Client: My target is a DUF4397 domain-containing protein from Flavihumibacter petaseus, and my binder is a nanobody, numbered sequentially along its chain.

Target: MRNFSFALVFALVFMAACQKDETTEGPKARIALINAALDSEPISLLLDDQPLNEVPVSFGEASGTAENAYLPTGPGVRTTTWKVGESIVADNKFLAWSPGKYYTMIHYDTAVNGVAPILILNDDPQPNDSVGKGRFINCVAGSDSLTLWLIRPLNATRNDTTRVASKQVWLGFSNTSNNINGAYNATIQPKEYWLQLLSRDSTILFRDTLTFQSKQMYTFVGIGETGGTGAKSPQVKLVLQPK

Starting design: QVQLVESGGGLVQAGGSLRLSCAASGRTSSINGMGWFRQAQGKEREFVATINSRGGIIYYTNSVKGRFTISRDDATNTVYLQMNSLKPEDTAIYYCAASDVLIVDGTVEESYFQYWGQGTQVTVSS

The two are predicted to dock like this:
């Protein structure tokens, strides 16, 4: 009914620069964009000068649909350009997007010397028929580390608890190391939970009640700023990234 | 233009170690990654290890993980491959390669690399 997706298959052993027949190439790459930079204008990613996201991604939002943030694109070595509003803030020359691979690109802070702070995660979204899978990414400006709990009371004295993240450092502090865990390591039962985002000293910064489902891949993104109020208060944006 | 010069190859007994070096010169400011490939007699050249110029992102082929370590000295534009616990199967010509492509996952293709050294022979005797 809508757009047709073409599976692109290279019949040739990887002269990967031969990106010419969309109907015969291998599996598409999948890229999700998340704008988590406080006060950011909307972002756009251009591959070979063509927009990946038709609609620029506003602060606190993700690309794609509410049900799936991933956007398909042709694999291979592509020129890659980032725009924040109308400004080109990362004109990175060539990135290699692999067939069948999943990526999340997170804009998480103000540009420095014309280069936007963007992290690229190599995702492994593996849906499970019995449970949801989750991860937490801390983009709360001014924070040092945050913990994310899911809590479901069972009776007066017992809780069913899931720790999605423990003392996850602000994304800008970990962008220089390979220890950012982009994997969906949290196992989430398909039930209703109280969500609590905690500061390092266990102060509750944000609460919500959410119902989770099996076969879903949840990225929890902390946004806002430490000490912020209203729209800038710390909060958790939920991004769906199923395979 | 970028020029790559490898050194450090040679003959070593199984279980031994070698350290390969690759010095880059010329217009190196456009290089986003450097790495090592190898070609055994009668086989296609295969990826060994790569290190990008940002954040220390490193990839290895599975057969060398835990035994080989790639590192980089940004001040001298030199990449090193420390090869420990060498096996006869590691015998190959080892090529240094450099790329203007940023590699963002563990899938590393030879075609991503535009600049190549002449290679250095590593022979591991049993």
């Amino acid at each position: 009914m809508r757009n047709f997706s073409f599976a692109l298959v290279f019949a040739l052993v990887f002269m990967a620069a031969c990106q010419k027949d969309e109907t015969t190439e291998g599996p598409k790459a999948r890229i999700a964009l998340i704008n988590a930079a406080l006060d950011s204008e909307p972002i756009s990613l251009l591959l070979d000068d063509q927009p990946l996201n038709e609609v620029p991604v506003s602060f606190g939002e993700a690309s794609g649909t509410a049900e799936n943030a991933y956007l398909p694109t042709g694999p291979g070595v592509r020129t890659t350009t980032w725009k924040v509003g109308e400004s080109i803030v990362a004109d990175n020359k060539f990135l290699a997007w692999s067939p069948g691979k999943y990526y999340t690109m997170i804009h998480y802070d103000t540009a420095v010397n014309g280069v936007a702070p963007i992290l690229i995660l190599n995702d492994d979204p593996q849906p499970n028929d019995s449970v949801g899978k989750g991860r937490f990414i801390n983009c709360v400006a001014g924070s040092d580390s945050l913990t994310l709990w899911l809590i479901r009371p069972l009776n007066a004295t017992r809780n069913d608890t899931t720790r999605v993240a423990s003392k996850q450092v602000w994304l800008g502090f970990s962008n220089t190391s390979n220890n950012i865990n982009g994997a969906y390591n949290a196992t989430i039962q398909p039930k209703e939970y109280w969500l609590q985002l905690l500061s390092r000293d266990s102060t509750i910064l944000f609460r919500d009640t959410l119902t989770f489902q099996s076969k879903q891949m949840y990225t929890f993104v902390g946004i806002g700023e430490t000490g912020g109020t209203g729209a800038k208060s710390p909060q958790v944006k939920l991004v769906l990234q199923p395979k | 233009q970028v020029q790559l010069v490898e050194s450090g190859g040679g003959l070593v007994q199984a279980g031994g170690s070698l350290r390969l070096s690759c010095a880059a010169s010329g217009r190196t400011s456009s290089i986003n990654g450097m790495g090592w490939f190898r070609q055994a007699q009668g086989k296609e050249r295969e990826f060994v290890a790569t290190i990008n110029s940002r954040g220390g992102i490193i990839y290895y082929t599975n057969s060398v993980k835990g035994r080989f370590t790639i590192s980089r000295d940004d001040a001298t534009n030199t990449v090193y491959l420390q090869m420990n616990s060498l096996k006869p199967e590691d015998t190959a010509i080892y090529y240094c390669a450099a790329s203007d492509v940023l590699i963002v996952d563990g899938t590393v293709e030879e075609s991503y690399f535009q600049y190549w050294g002449q290679g250095t022979q590593v022979t591991v005797s049993s």

How does it sit?

Consultant: Every structure and binding effect discussed here is computed rather than measured. The binder leans on CDR3. Its Leu102 makes backbone-to-backbone hydrogen bonds with the target's strand residues Phe94 and Ala96, and rests against Leu95. Binder Val101 covers target Val77, Phe94, Leu95 and Ala96, while binder Val104 nestles among target Leu95, Trp97, Tyr103 and Ile120. Binder Asp105 hydrogen-bonds to target Ser98 and Tyr103, and binder Tyr112 lies against target Val77 and Ala96.

Client: Is G56H+E109Y an upgrade over the starting design for binding?

Consultant: No, it's a predicted downgrade. In CDR2, Gly56 grazes target Asn178, and histidine merely grazes Asn175 instead. CDR3 position 109 makes no lasting contact as glutamate or tyrosine. The pose shifts and the added rings find little to hold, but these contacts don't explain the loss.

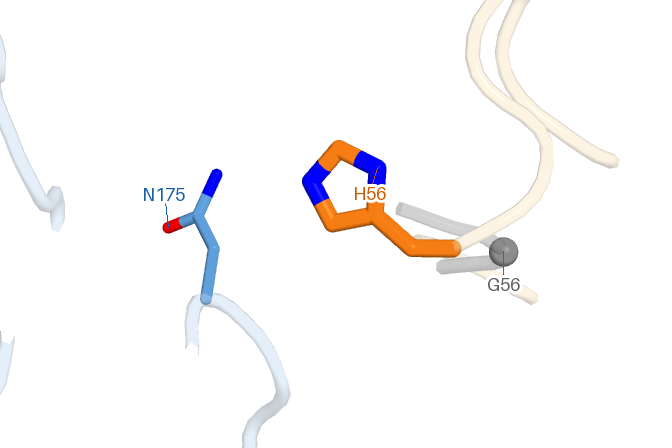
G56H near target Asn175, with the old side chain in gray, the new one in orange and target residues in blue. Only one of the repeated predictions is pictured each time, with dashes for its possible hydrogen bonds; the text goes by what most predictions agree on, which may be fewer bonds.

Client: Is G56D+D100R+E109Y worth synthesizing if my goal is tighter binding?

Consultant: No, it's expected to bind far worse, and no reliable pose emerges. Binder Asp100 brushes target Phe94 in the starting design. Arginine reverses the charge just before the strand-pairing segment, which may unsettle CDR3, though the substitutions at 56 and 109 could also contribute.

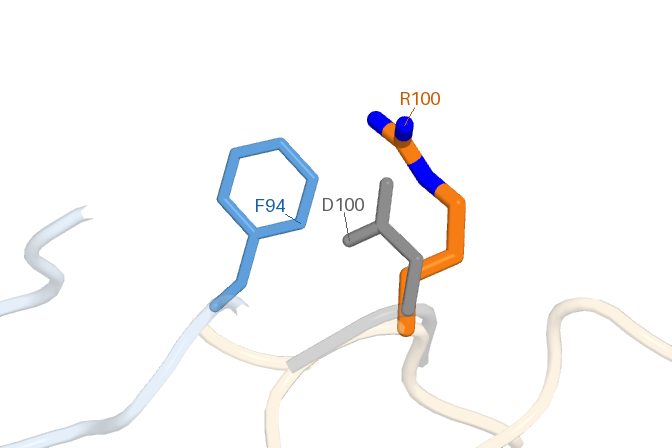
D100R beside target Phe94.

Client: Is the binder worse after L102I+V104L?

Consultant: No, it's predicted to bind better, and this mutant becomes the running best. Ile102 keeps the backbone bonds to target Phe94 and Ala96 and the contact with Leu95. Leu104 meets the same target residues as valine: Leu95, Trp97, Tyr103 and Ile120. The pose shifts, and binder Asp105 stops resting against target Tyr103 while keeping its hydrogen bond. Beta-branched isoleucine may favor the strand shape, and the longer leucine may fill the hydrophobic patch better, but their contributions can't be separated.

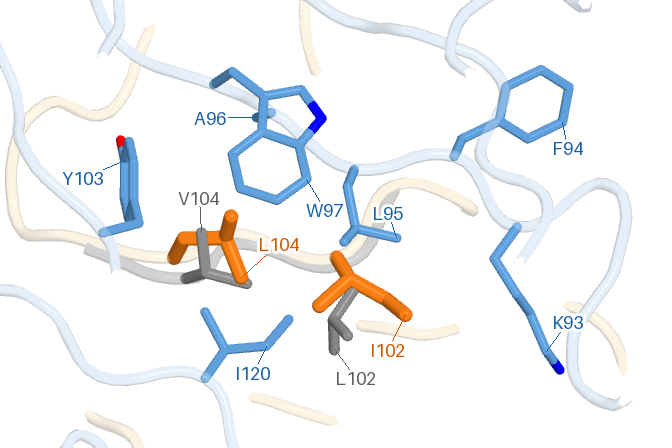
L102I and V104L with target Phe94, Leu95, Ala96, Trp97, Tyr103 and Ile120.

Client: Is D100V+I102L+L104V predicted to bind more strongly than the running best?

Consultant: No, it appears to bind much more weakly, with no convincing placement. This mutant amounts to the starting design plus D100V, and since the start does find a pose, Val100 is the likely cause. Asp100 lies against target Phe94 in the running best, yet a hydrophobic replacement doesn't help. Perhaps the aspartate supports the loop's shape.

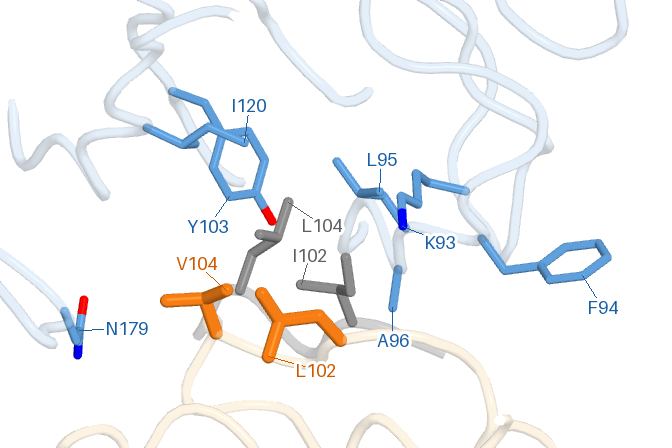
L104V and I102L overlaid on the earlier pose, near target Phe94, Leu95, Tyr103 and Ile120.

Client: Predict the outcome of N52D+D105V+Y112L on complex formation.

Consultant: It's predicted to be strongly disfavored, and the binder's position becomes uncertain. Valine can't reproduce Asp105's hydrogen bonds to target Ser98 and Tyr103, or offer a negative charge beside target Lys101. Leu112 removes the ring covering target Val77 and Ala96. CDR2's Asn52 only skims target Ser177, so I suspect the CDR3 substitutions more.

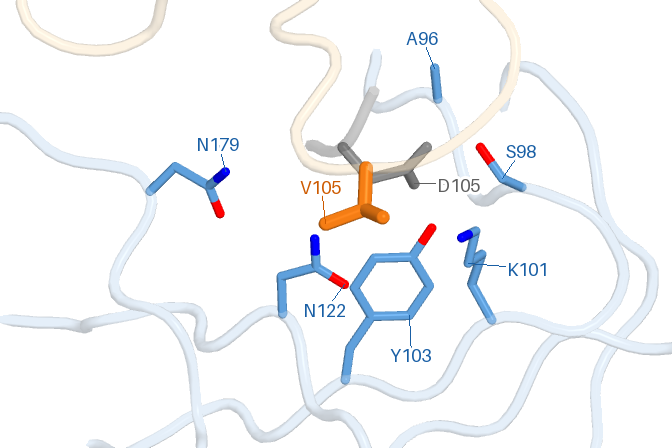
D105V overlaid on the earlier pose, near target Ser98, Lys101 and Tyr103.

Client: Is I102P+D105T+Y112I an upgrade over the running best?

Consultant: No, it's a large predicted downgrade, without a trustworthy pose. Proline lacks the backbone NH that lets residue 102 pair fully with the target strand at Phe94 and Ala96. Threonine at 105 can hydrogen-bond but has no charge, and isoleucine at 112 lacks tyrosine's flat face. Any of these could hurt.

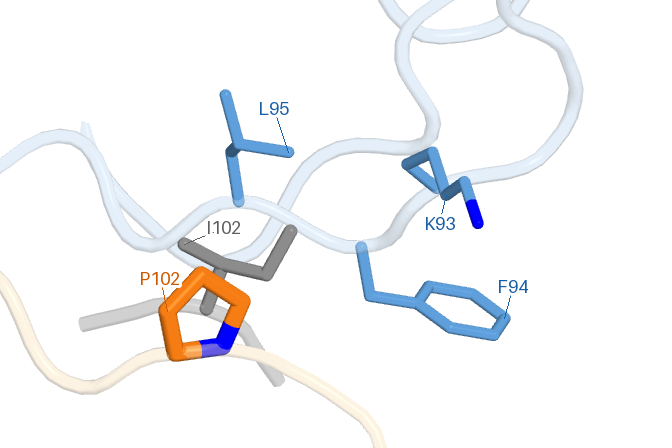
I102P overlaid on the earlier pose, beside target Lys93, Phe94 and Leu95.

Client: Is N52A+Y59W+D105K worth making for tighter binding?

Consultant: No, it probably binds far worse, and the prediction can't place it reliably. Lys105 would bring a positive charge beside target Lys101 and give up aspartate's hydrogen-bond acceptors. In CDR2, Trp59 lacks the hydroxyl of Tyr59, which hydrogen-bonds to target Asn179, while Ala52 trims a marginal contact. Charge repulsion is plausible but isn't isolated.

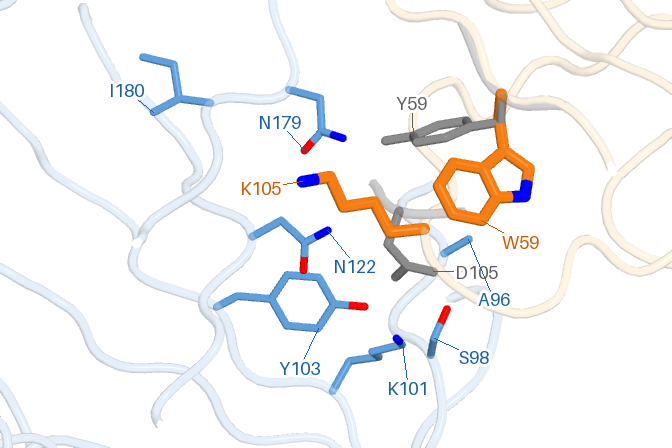
D105K and Y59W overlaid on the earlier pose, near target Ser98, Lys101, Tyr103 and Asn179.

Client: Does D100A+D105L+T107H make a worse binder than the running best?

Consultant: Yes, it's modelled as much worse, with no dependable pose. Ala100 shortens the side chain against target Phe94, Leu105 puts hydrocarbon among polar partners, and His107 adds bulk where threonine rests on target Ser98. Losing both aspartates may cost loop shape as well as hydrogen bonds.

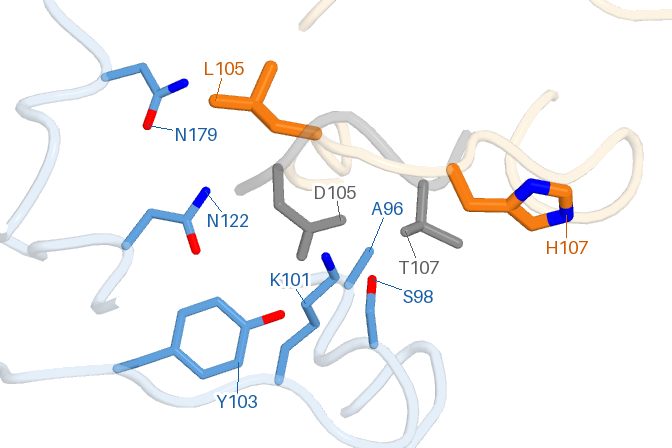
D105L and T107H overlaid on the earlier pose, near target Ser98, Lys101 and Tyr103.

Client: Is I57M+L104I+Y112S predicted to bind more strongly?

Consultant: No, it appears far weaker, and its placement is unclear. Met57 replaces an isoleucine lying against target Ser177 and Asn178, and Ile104 changes the branching within the hydrophobic patch. Since beta-branched valine is tolerated at 104, I lean toward Ser112, which is probably too small to cover target Val77 and Ala96.

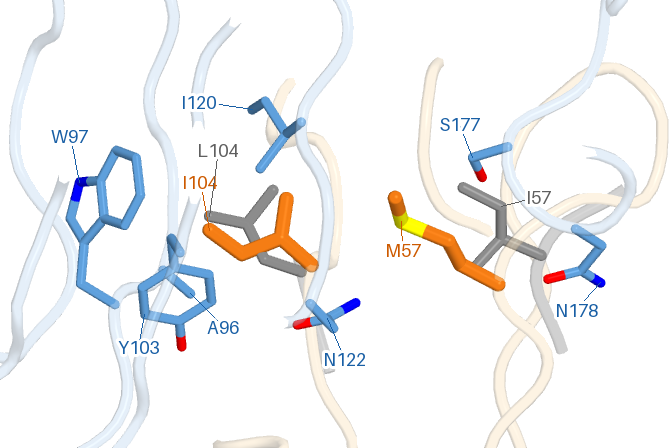
L104I and I57M with target Trp97, Tyr103, Ile120, Ser177 and Asn178.

Client: What is the outcome of L104A+T107V+S111D for complex formation?

Consultant: It's predicted to be heavily disfavored, with no credible pose. Alanine would leave much of the space among target Leu95, Trp97, Tyr103 and Ile120 empty. Val107 removes a hydroxyl beside target Ser98, and Asp111 adds charge where serine has no persistent contact. Lost packing at 104 is the simplest inference.

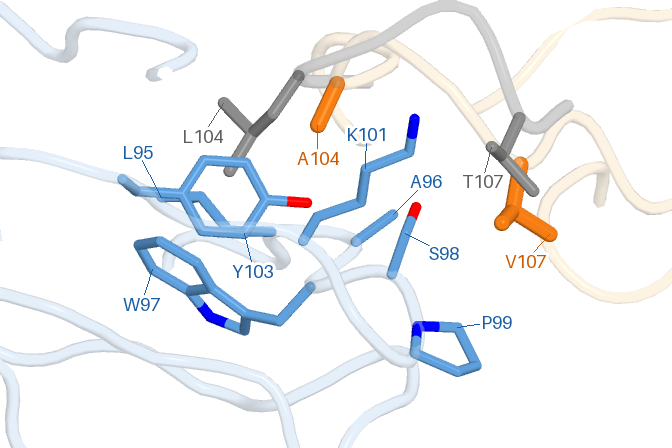
L104A and T107V overlaid on the earlier pose, near target Leu95, Trp97, Ser98 and Tyr103.

Client: Is I103T+Y112R an upgrade?

Consultant: No, it's a steep predicted downgrade, and no pose is well supported. Binder Ile103 only brushes target Ala96, though threonine might alter the loop's own packing. Arg112 swaps an aromatic ring for a flexible, charged chain, probably a poor match for nonpolar target Val77 and Ala96.

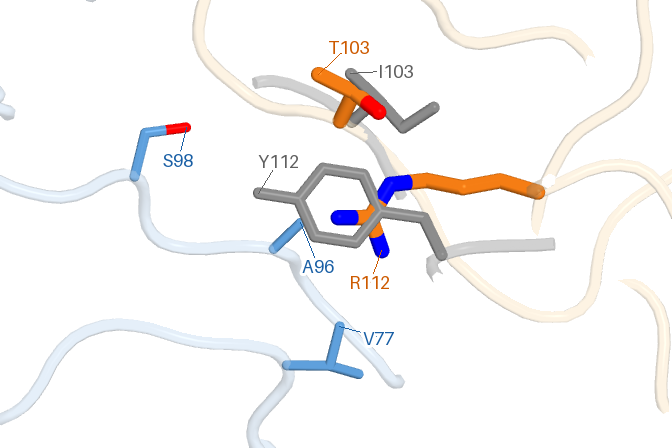
Y112R and I103T with target Val77, Ala96 and Ser98.

Client: Is G55Q+I57Q+I58T worth synthesizing for tighter binding?

Consultant: Yes, it's predicted to bind better, and it becomes the running best. In CDR2, Gly55 has no stable contact, whereas Gln55 hydrogen-bonds to the backbone of target Ile118 and rests against Leu119. Position 57 trades its contacts with target Ser177 and Asn178 for a hydrogen bond to the backbone of Ile120. Position 58 has no steady contact before or after.

The unchanged binder Arg54 now also bonds to target Ile118's backbone and lies against Ile120, while binder Val101 loses touch with target Leu95. Glutamine's long amide side chain suits exposed backbone groups, so CDR2 plausibly gains a grip on a second strand. The credit belongs to the substitutions as a set.

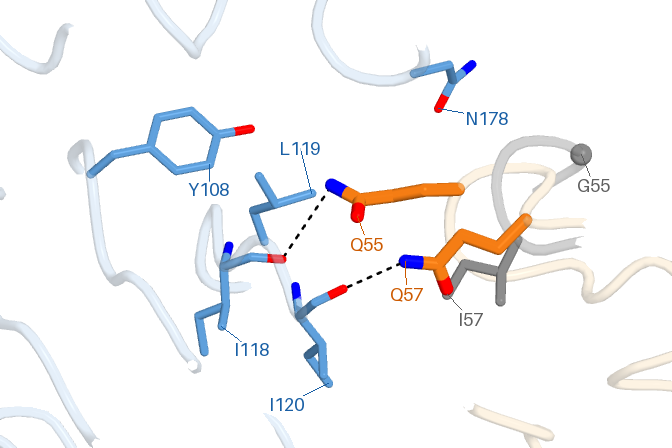
G55Q and I57Q near target Ile118, Leu119 and Ile120, with the earlier binder overlaid on this mutant's pose.

Client: Is the binder worse after D105V+Y112F than the running best?

Consultant: Yes, it's expected to bind far worse, and it has no reliable pose despite the new CDR2. Phenylalanine keeps a ring for target Val77 and Ala96, whereas valine forfeits the hydrogen bonds to target Ser98 and Tyr103. That points toward Asp105, although Tyr112's hydroxyl may matter too.

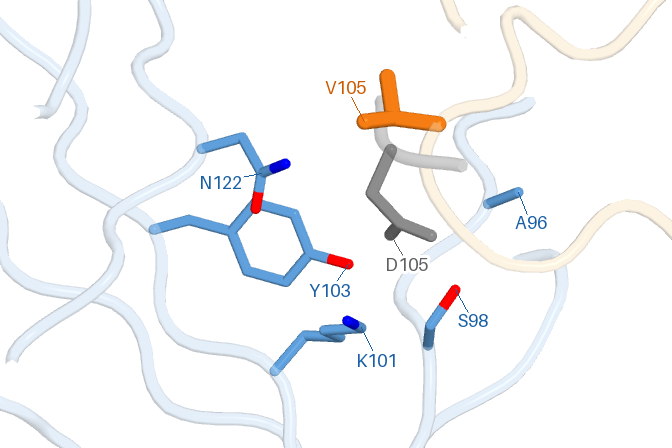
D105V overlaid on the earlier pose, among target Ser98, Lys101, Tyr103 and Asn122.

Client: Is V101I+L104R+T107S predicted to bind more strongly?

Consultant: No, it appears much weaker, and the complex is poorly defined. Ile101 adds bulk against target Val77, Phe94 and Ala96, and Ser107 removes a methyl beside target Ser98. Arg104 is the likeliest problem, since it would push a long, charged chain into the hydrophobic patch.

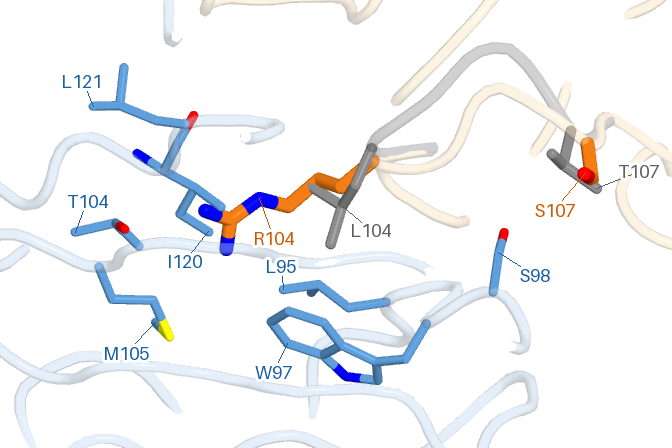
L104R and T107S overlaid on the earlier pose, near target Leu95, Trp97, Ser98 and Ile120.

Client: Which design is best overall?

Consultant: The one carrying G55Q+I57Q+I58T+L102I+V104L. It's predicted to bind far better than the start, with moderate confidence in its interface.

Final design: QVQLVESGGGLVQAGGSLRLSCAASGRTSSINGMGWFRQAQGKEREFVATINSRQGQTYYTNSVKGRFTISRDDATNTVYLQMNSLKPEDTAIYYCAASDVIILDGTVEESYFQYWGQGTQVTVSS

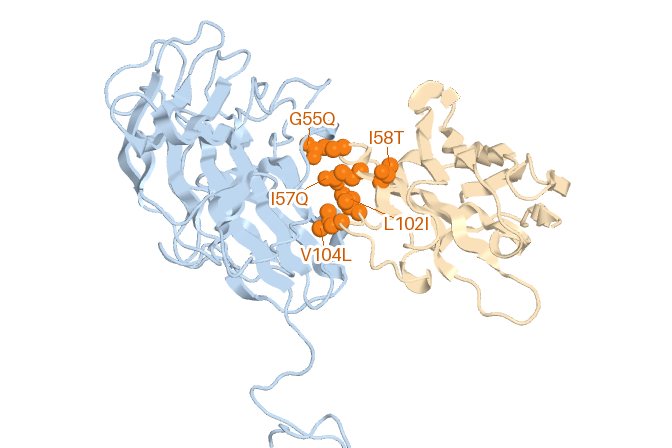
The final complex, with the target in pale blue, the binder in pale orange and side chains that differ from the start as orange spheres.

Client: What does this target want from a binder?

Consultant: The predictions favor a grip on two strands. In CDR3, that means a residue at 102, such as isoleucine, whose backbone can pair with target Phe94 and Ala96, and a medium aliphatic side chain at 104, such as leucine, for the patch around target Trp97. They favor keeping Val101 and Tyr112 over target Val77 and Ala96, Asp105 among target Ser98, Lys101 and Tyr103, and Asp100 and Thr107 nearby. In CDR2, they favor long polar side chains, Arg54, Gln55 and Gln57, that reach the backbone of target Ile118 and Ile120.

Because the substitutions come in groups, the cautions are inferences. The predictions argue against proline at 102, a tiny or charged residue at 104, and replacing Asp100, Asp105 or Tyr112.